Engineer: The target is a DUF2383 domain-containing protein from Verrucomicrobiota.

Target sequence: MSSTLTKEMKDMKDCIDACNSLLRGELSAIETYSMAIHTYVGEPEALALEKIRSEHIESANLLRQNVKAMGGEPDHNSGAWGTFAKTVQSTANMLGERTAINVLLQGEEHGRNSYNAALENDDVMPECKELISSILLPRILRHIAVLETLGVPAN

Starting minibinder sequence: SPRLTPAQRERVAAAASRLADMLEDFAENGPGDDYGDASEEARRKQFEFNLNLYLQLVRALERQ

The predicted pose of the binder on its target:
């Protein structure tokens, strides 16, 4: 196999791996939002959280489609980092709605940083960067803004 | 706002212990191939985020 073909195969695997890492992050967000929504069912904030979770579901689907388009296999679960995040979220939910929202916000900020890193990653293909810059990252930024509004004290 | 009940405090302590165990395991062994993280830098950044998240949780517990 020529050195050029080996490099191209490695670059594609690296892009698939990067996109699967972002996908696992989106799956983790779906899980942690689901826990917060369940805990705070009936609260006014739950409706906003439901809307954000639906956007994470759509974002996960877009990343899944992108991985498939590159010939990769989309990850099916958020893995051990998702288990960690769920444990943190379930504990935060017991400490109150503000703490729960703050943990969700930190997760969104991590997602923002991950998408920004992917935009700077030369291994990520232009088509993947277009998806990130046009759809996925703008969603994260709107989620952060919403959560910051929900975190403002009511009293 | 009410403080945690004794039962809630026990559940929180157990969760904090599990998180600490997971962080120790990640620090020693990494997240493993099941996570699909390809680079050492990506694994390090993920660990740093999880550590910071754990510390934020601990600070929230101290405010109870």

Analyst: All the structures and effects here are computed predictions, untested by experiment.

Engineer: What does the binder swap L51F do to binding?

Analyst: It is predicted to weaken binding sharply. L51, on the binder's second helix, has no stable contact with the target, yet with phenylalanine there the binder has no reliable placement. The contacts don't explain this, though the larger ring may disturb the binder's own packing. The starting design remains the parent, the best design so far and the one new swaps go into.

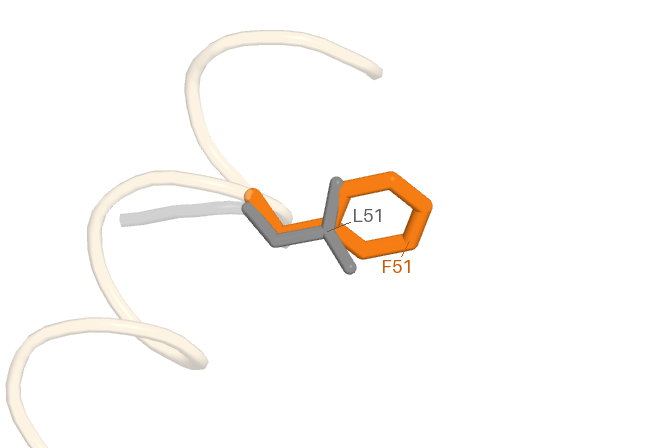
L51F laid onto the parent's pose, with the old side chain gray, the new one orange, and no target residue near enough to appear in blue. Here and below, any dashes link polar atoms that lie close in one sampled model; the description keeps to bonds found in a majority of the models.

Engineer: Is Q46F likely to strengthen binding?

Analyst: No, the prediction is much weaker binding. Q46, on helix 2, rests against target W81 and hydrogen-bonds to target H110. Phenylalanine cannot make that bond, and no convincing complex forms. The position may need a flexible side chain with a polar tip.

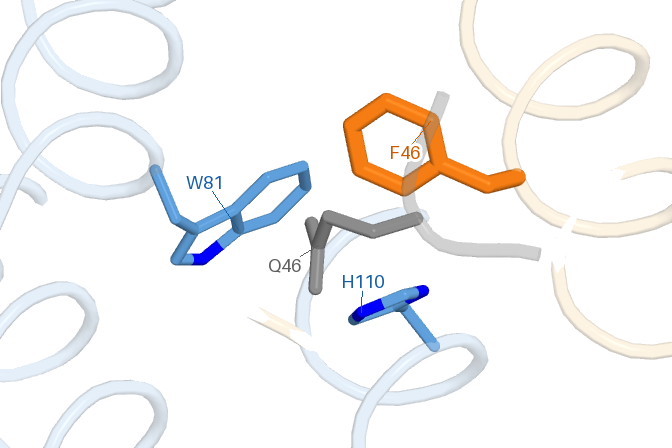
Q46F beside target W81 and H110.

Engineer: True or false: L57E strengthens binding to the target.

Analyst: False; predicted binding gets far weaker. L57, on helix 2, lies against target T91 and A92, whose methyl groups suit a leucine. With glutamate the bound arrangement becomes uncertain, probably because a charge would have to shed water with nothing there to compensate.

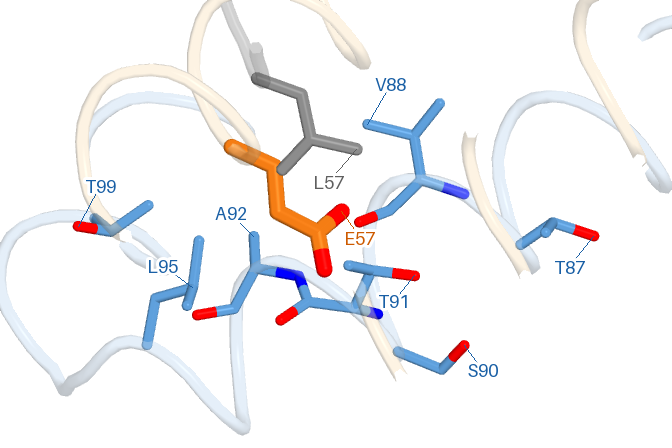
L57E laid onto the parent's pose, among target residues including V88, T91, A92 and L95.

Engineer: What's the likely effect of L4R+F49L?

Analyst: A large predicted loss. L4, in the binder's opening loop, touches target L95, while F49 on helix 2 covers target Q106, G107 and H110. The variant has no clear docking position. One swap puts a charge at a greasy contact and the other removes a flat ring, so either or both could be responsible.

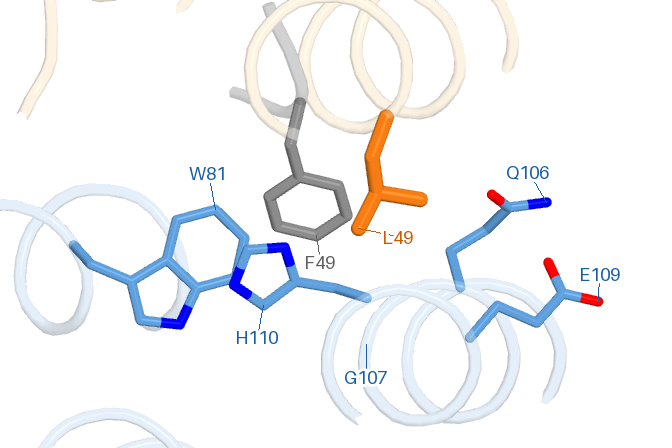
F49L with target W81, Q106, G107, E109 and H110.

Engineer: What does L19E do to binding?

Analyst: It greatly weakens modelled binding. L19 reaches from helix 1 into a largely nonpolar patch made by target F84, T87 and V88. With glutamate the binder no longer settles on the target, which suggests this patch cannot accommodate a buried carboxylate.

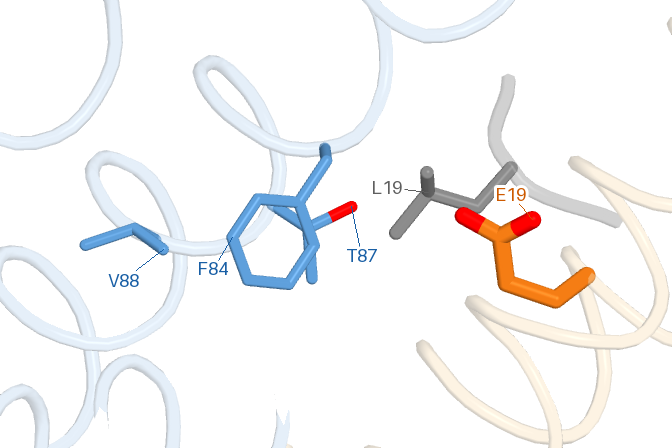
L19E facing target F84, T87 and V88.

Engineer: Is F26R likely to strengthen binding?

Analyst: Yes, a gain is predicted, and this variant becomes the parent. F26, on helix 1, leans on target W81, and arginine keeps that contact. Binder L23 and F47 now reach the same tryptophan too. Arginine's flat, charged end can stack on an aromatic ring, so the gain may come from that pairing or from closer packing around it.

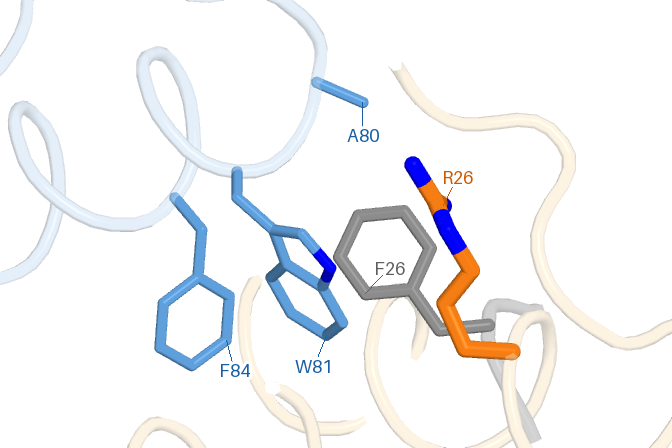
F26R next to target A80, W81 and F84.

Engineer: True or false: F49H strengthens binding to the target.

Analyst: False; binding is expected to fall steeply. The parent's F49 spans target Q106, G107 and H110, and with histidine no dependable complex emerges. Glycine leaves a shallow hollow on a helix that a phenyl ring can cover. A smaller, more polar ring seems insufficient there, at least in this parent.

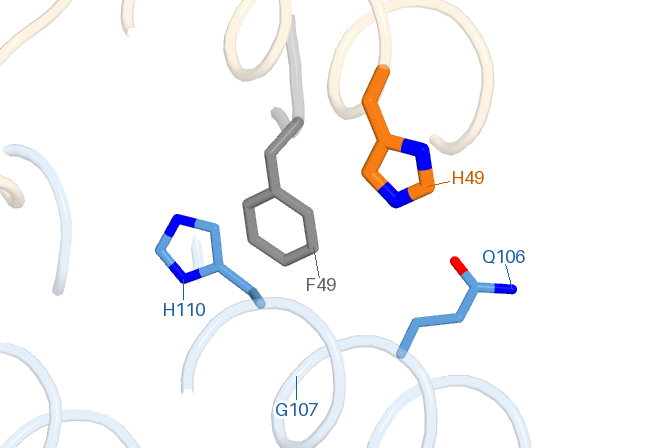
F49H opposite target Q106, G107 and H110.

Engineer: What's the likely effect of F49H+A60E?

Analyst: A heavy loss in computed binding. A60, late in helix 2, only grazes target L95, and the variant's placement is too uncertain to say what glutamate does there. F49H already does comparable damage alone, so all we learn about A60E is that it doesn't rescue it.

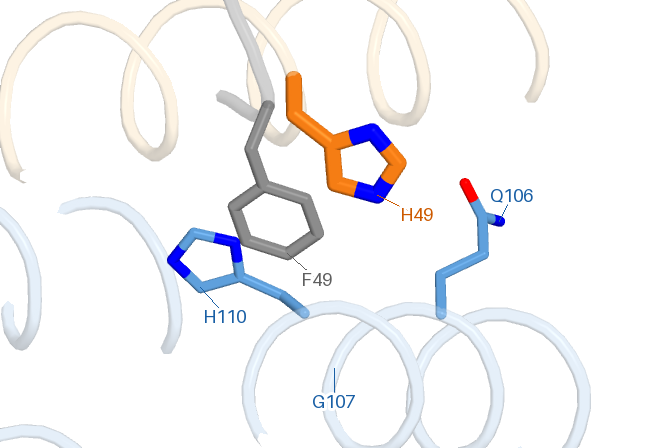
F49H laid onto the parent's pose by target Q106, G107 and H110.

Engineer: What does M22Q+F49Q do to binding?

Analyst: It weakens predicted binding severely. M22, on helix 1, sits against target T83 and F84, and F49 against target Q106, G107 and H110. With polar amides in both places, the binder finds no well-defined position. Lost hydrophobic packing is a plausible cause, but the two effects cannot be separated.

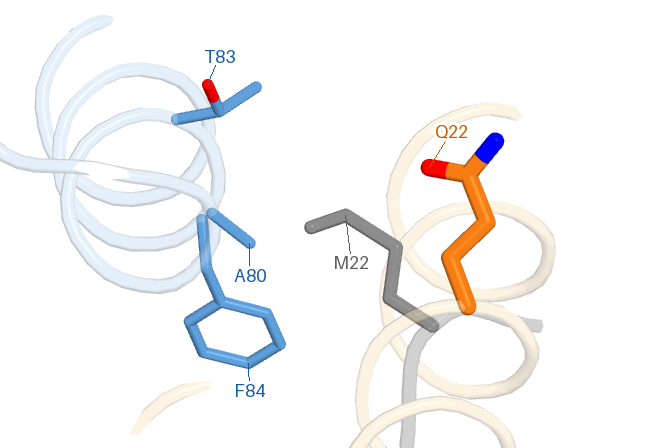
M22Q laid onto the parent's pose near target A80, T83 and F84.

Engineer: Is K45Q+F49T likely to strengthen binding?

Analyst: No, it is expected to weaken it greatly, leaving no trustworthy bound structure. K45, on helix 2, only brushes target H110, whereas F49 lies firmly against it. I suspect short, branched threonine cannot cover what the ring covers, although K45Q may contribute.

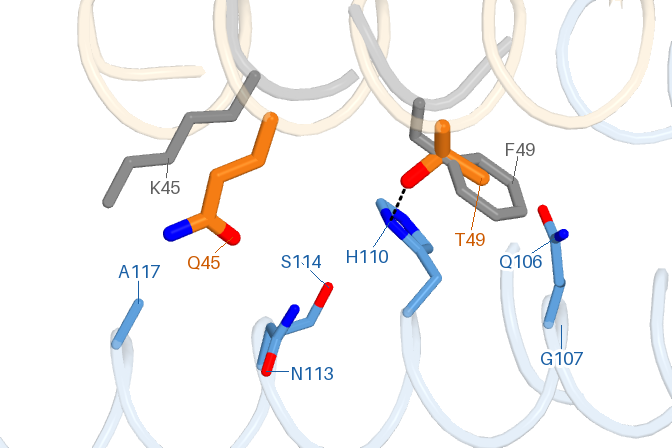
K45Q+F49T with target residues including Q106, G107, H110 and N113.

Engineer: True or false: A15S+R26F+A60E strengthens binding to the target.

Analyst: True, predicted binding improves, and all three swaps pass into the parent. On helix 1, A15 only skims target T87 and T91, while serine sits against that T91 and hydrogen-bonds to it. The restored F26 meets target A80 as well as W81. E60 makes fuller contact with target L95 than alanine does, presumably through its methylene groups.

Engineer: Does that make phenylalanine better than arginine at 26?

Analyst: Not necessarily, since the only isolated comparison favors arginine, and the other swaps may outweigh its removal. The surroundings shift too: binder V12 moves from target T91 to L95, while binder L4 and L61 lose their hold on that leucine. No single swap can take the credit.

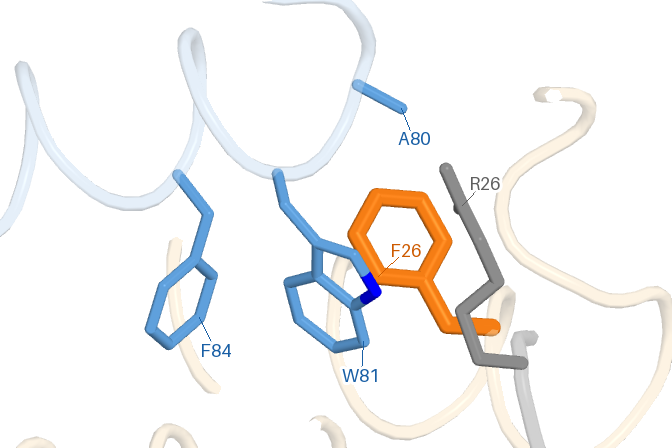
R26F alongside target A80, W81 and F84.

Engineer: What's the likely effect of S1P?

Analyst: No real change is predicted, so the parent keeps its serine. This is the tip of the binder's opening loop, where neither residue makes lasting contact with the target.

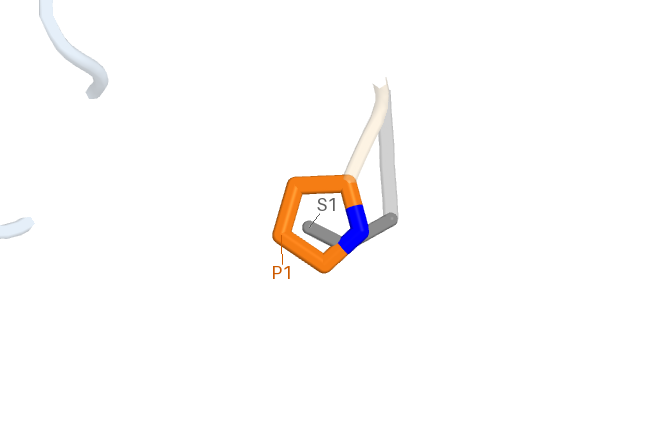
S1P, with no target residue close enough to draw.

Engineer: What does D33N do to binding?

Analyst: Nothing notable; modelled binding holds steady and the parent is unchanged. D33, in the loop between the helices, lightly touches target G79 and A80, and asparagine has no consistent contact. The charge seems to matter little in this parent.

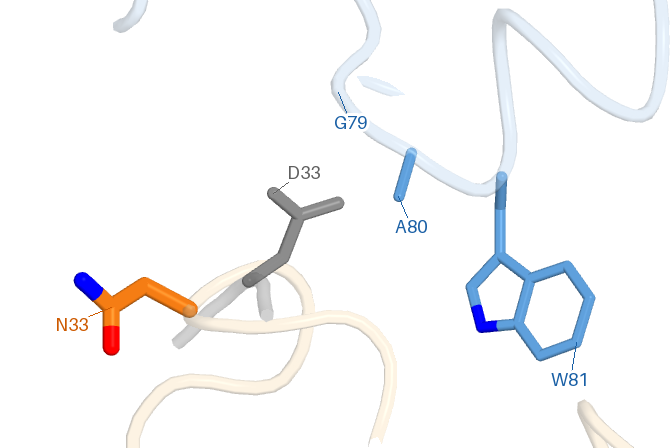
D33N near target G79, A80 and W81.

Engineer: Is L53I likely to strengthen binding?

Analyst: Yes, binding is predicted to improve, and I53 joins the parent. Both side chains reach from helix 2 to target V88 and Q106, while binder Q64 stops resting on target L95. The contacts alone don't explain the gain. Isoleucine branches closer to the backbone and may fit the space better while staying just as hydrophobic.

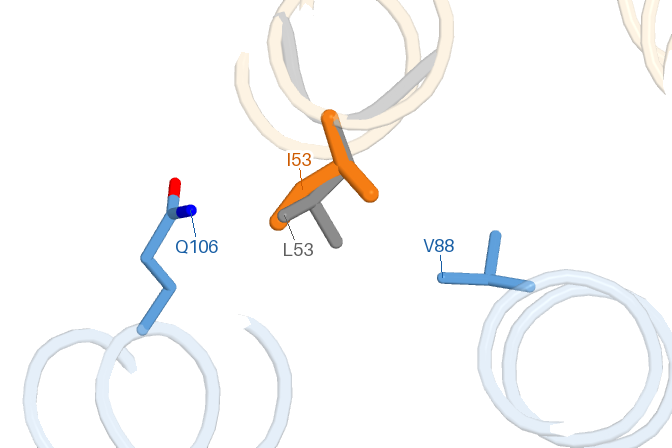
L53I with target V88 and Q106.

Engineer: True or false: S15V+D33F strengthens binding to the target.

Analyst: False; computed binding gets much weaker. Valine lacks the hydroxyl that bonds S15 to target T91, and only grazes target T87 and T91. In this parent D33 nestles against target G79 and A80 and hydrogen-bonds to the latter's backbone, all of which phenylalanine gives up. Binder V12 also loses target L95, and binder F26 loses target F84. Each swap removes a hydrogen bond, so both may contribute.

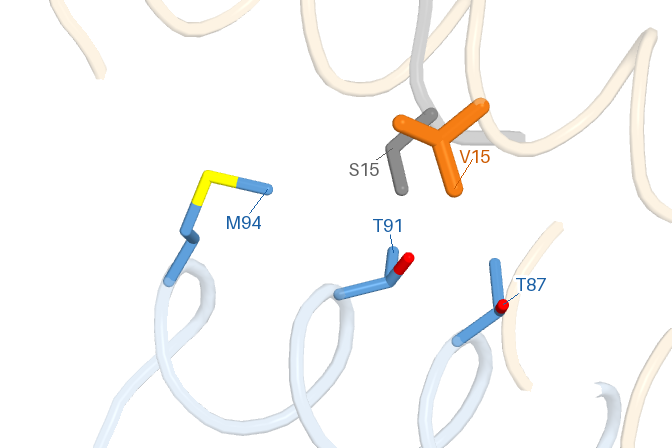
S15V beside target T87, T91 and M94.

Engineer: What's the likely effect of Y54R?

Analyst: A large loss is predicted. Y54, on helix 2, has only marginal contact with target F84, yet arginine leaves the complex poorly defined. So slight a contact hardly accounts for that. The tyrosine may support the binder's fold, or a charge may be unwelcome so near the hydrophobic patch.

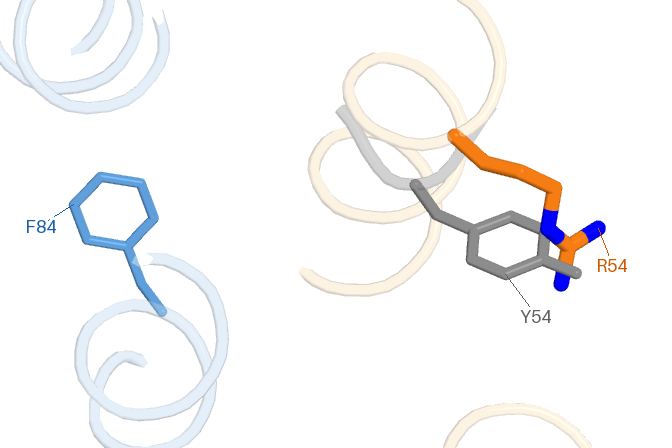
Y54R near target F84.

Engineer: What does A16L+L61F do to binding?

Analyst: It strengthens predicted binding, and both swaps are carried forward. A16, on helix 1, makes no regular contact, but leucine reaches target T91. On helix 2, L61 by now only brushes target L95, while phenylalanine lies snugly against it. Binder F26 loses its contact with target F84. The added nonpolar surface probably outweighs that, though each swap's share is unknown.

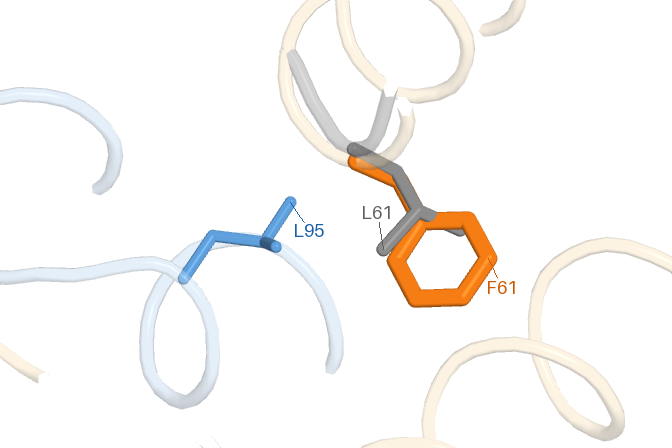
L61F against target L95.

Engineer: Is Q46K+F49H+N50Y likely to strengthen binding?

Analyst: No, it is predicted to be about neutral, so the parent stays. All three sit on helix 2. K46 touches target W81 and H110 but lacks glutamine's hydrogen bond. H49 retains phenylalanine's contacts with target Q106 and H110. Y50 keeps asparagine's contacts with target W81 and F84 and adds target A85. Elsewhere, binder F26 regains target F84, and binder Q56 hydrogen-bonds to target N102.

Engineer: Why is F49H tolerated here?

Analyst: The accompanying swaps may compensate, or the improved parent may depend less on that ring. Either way, a swap's cost can depend on the rest of the binder.

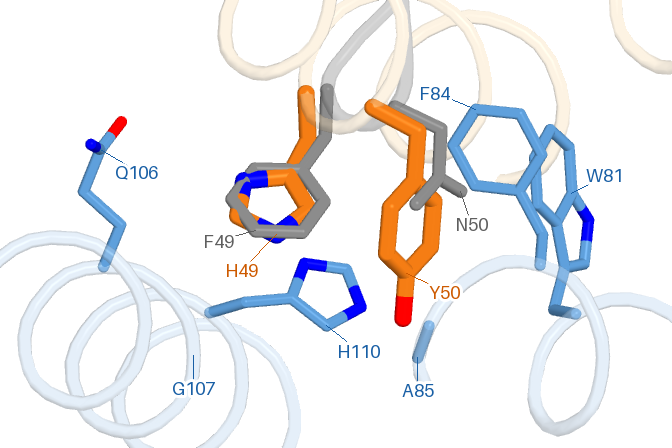
F49H+N50Y with target W81, F84, A85, Q106, G107 and H110.

Engineer: Which design comes out best overall?

Analyst: The one carrying A15S+A16L+L53I+A60E+L61F, with position 26 back at its original phenylalanine. It is predicted to bind far better than the start, with a confidently modelled interface.

Final sequence: SPRLTPAQRERVAASLSRLADMLEDFAENGPGDDYGDASEEARRKQFEFNLNIYLQLVREFERQ

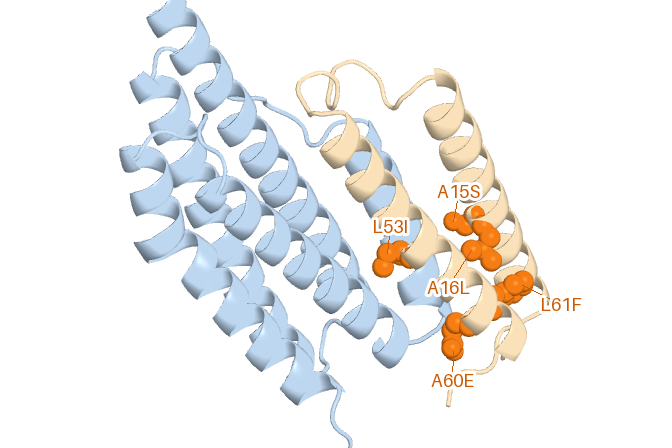
The final complex, with the target pale blue, the binder pale orange and the side chains that differ from the start as orange spheres.

Engineer: So what does this target want from a binder?

Analyst: The predictions favor hydrophobic cover along the target's stripe of W81, F84, V88, T91 and L95. Binder L19, M22, L23, I53 and L57 cover the middle, with isoleucine preferred to leucine at 53. Binder F26, P31, Y35, F47 and N50 surround target W81, and arginine also suits position 26. Toward target T91 and L95, the larger binder residues L16 and F61 are favored as a pair, and E60 is accommodated.

They also favor keeping polar partners along the stripe: binder S15 for target T91, binder Q46 for target H110, and a loop aspartate, D34 in the final design, for the backbone of target A80. Phenylalanine is the safest choice at binder position 49, facing target Q106 and H110, with histidine tolerated in only one combination.

Engineer: And what should a binder avoid?

Analyst: The predictions argue against negative charges at 19 and 57, phenylalanine at 46, and replacing S15 and D33 together with hydrophobic residues. They also disfavor L51F and Y54R, so a binder position with little target contact is not automatically free to change.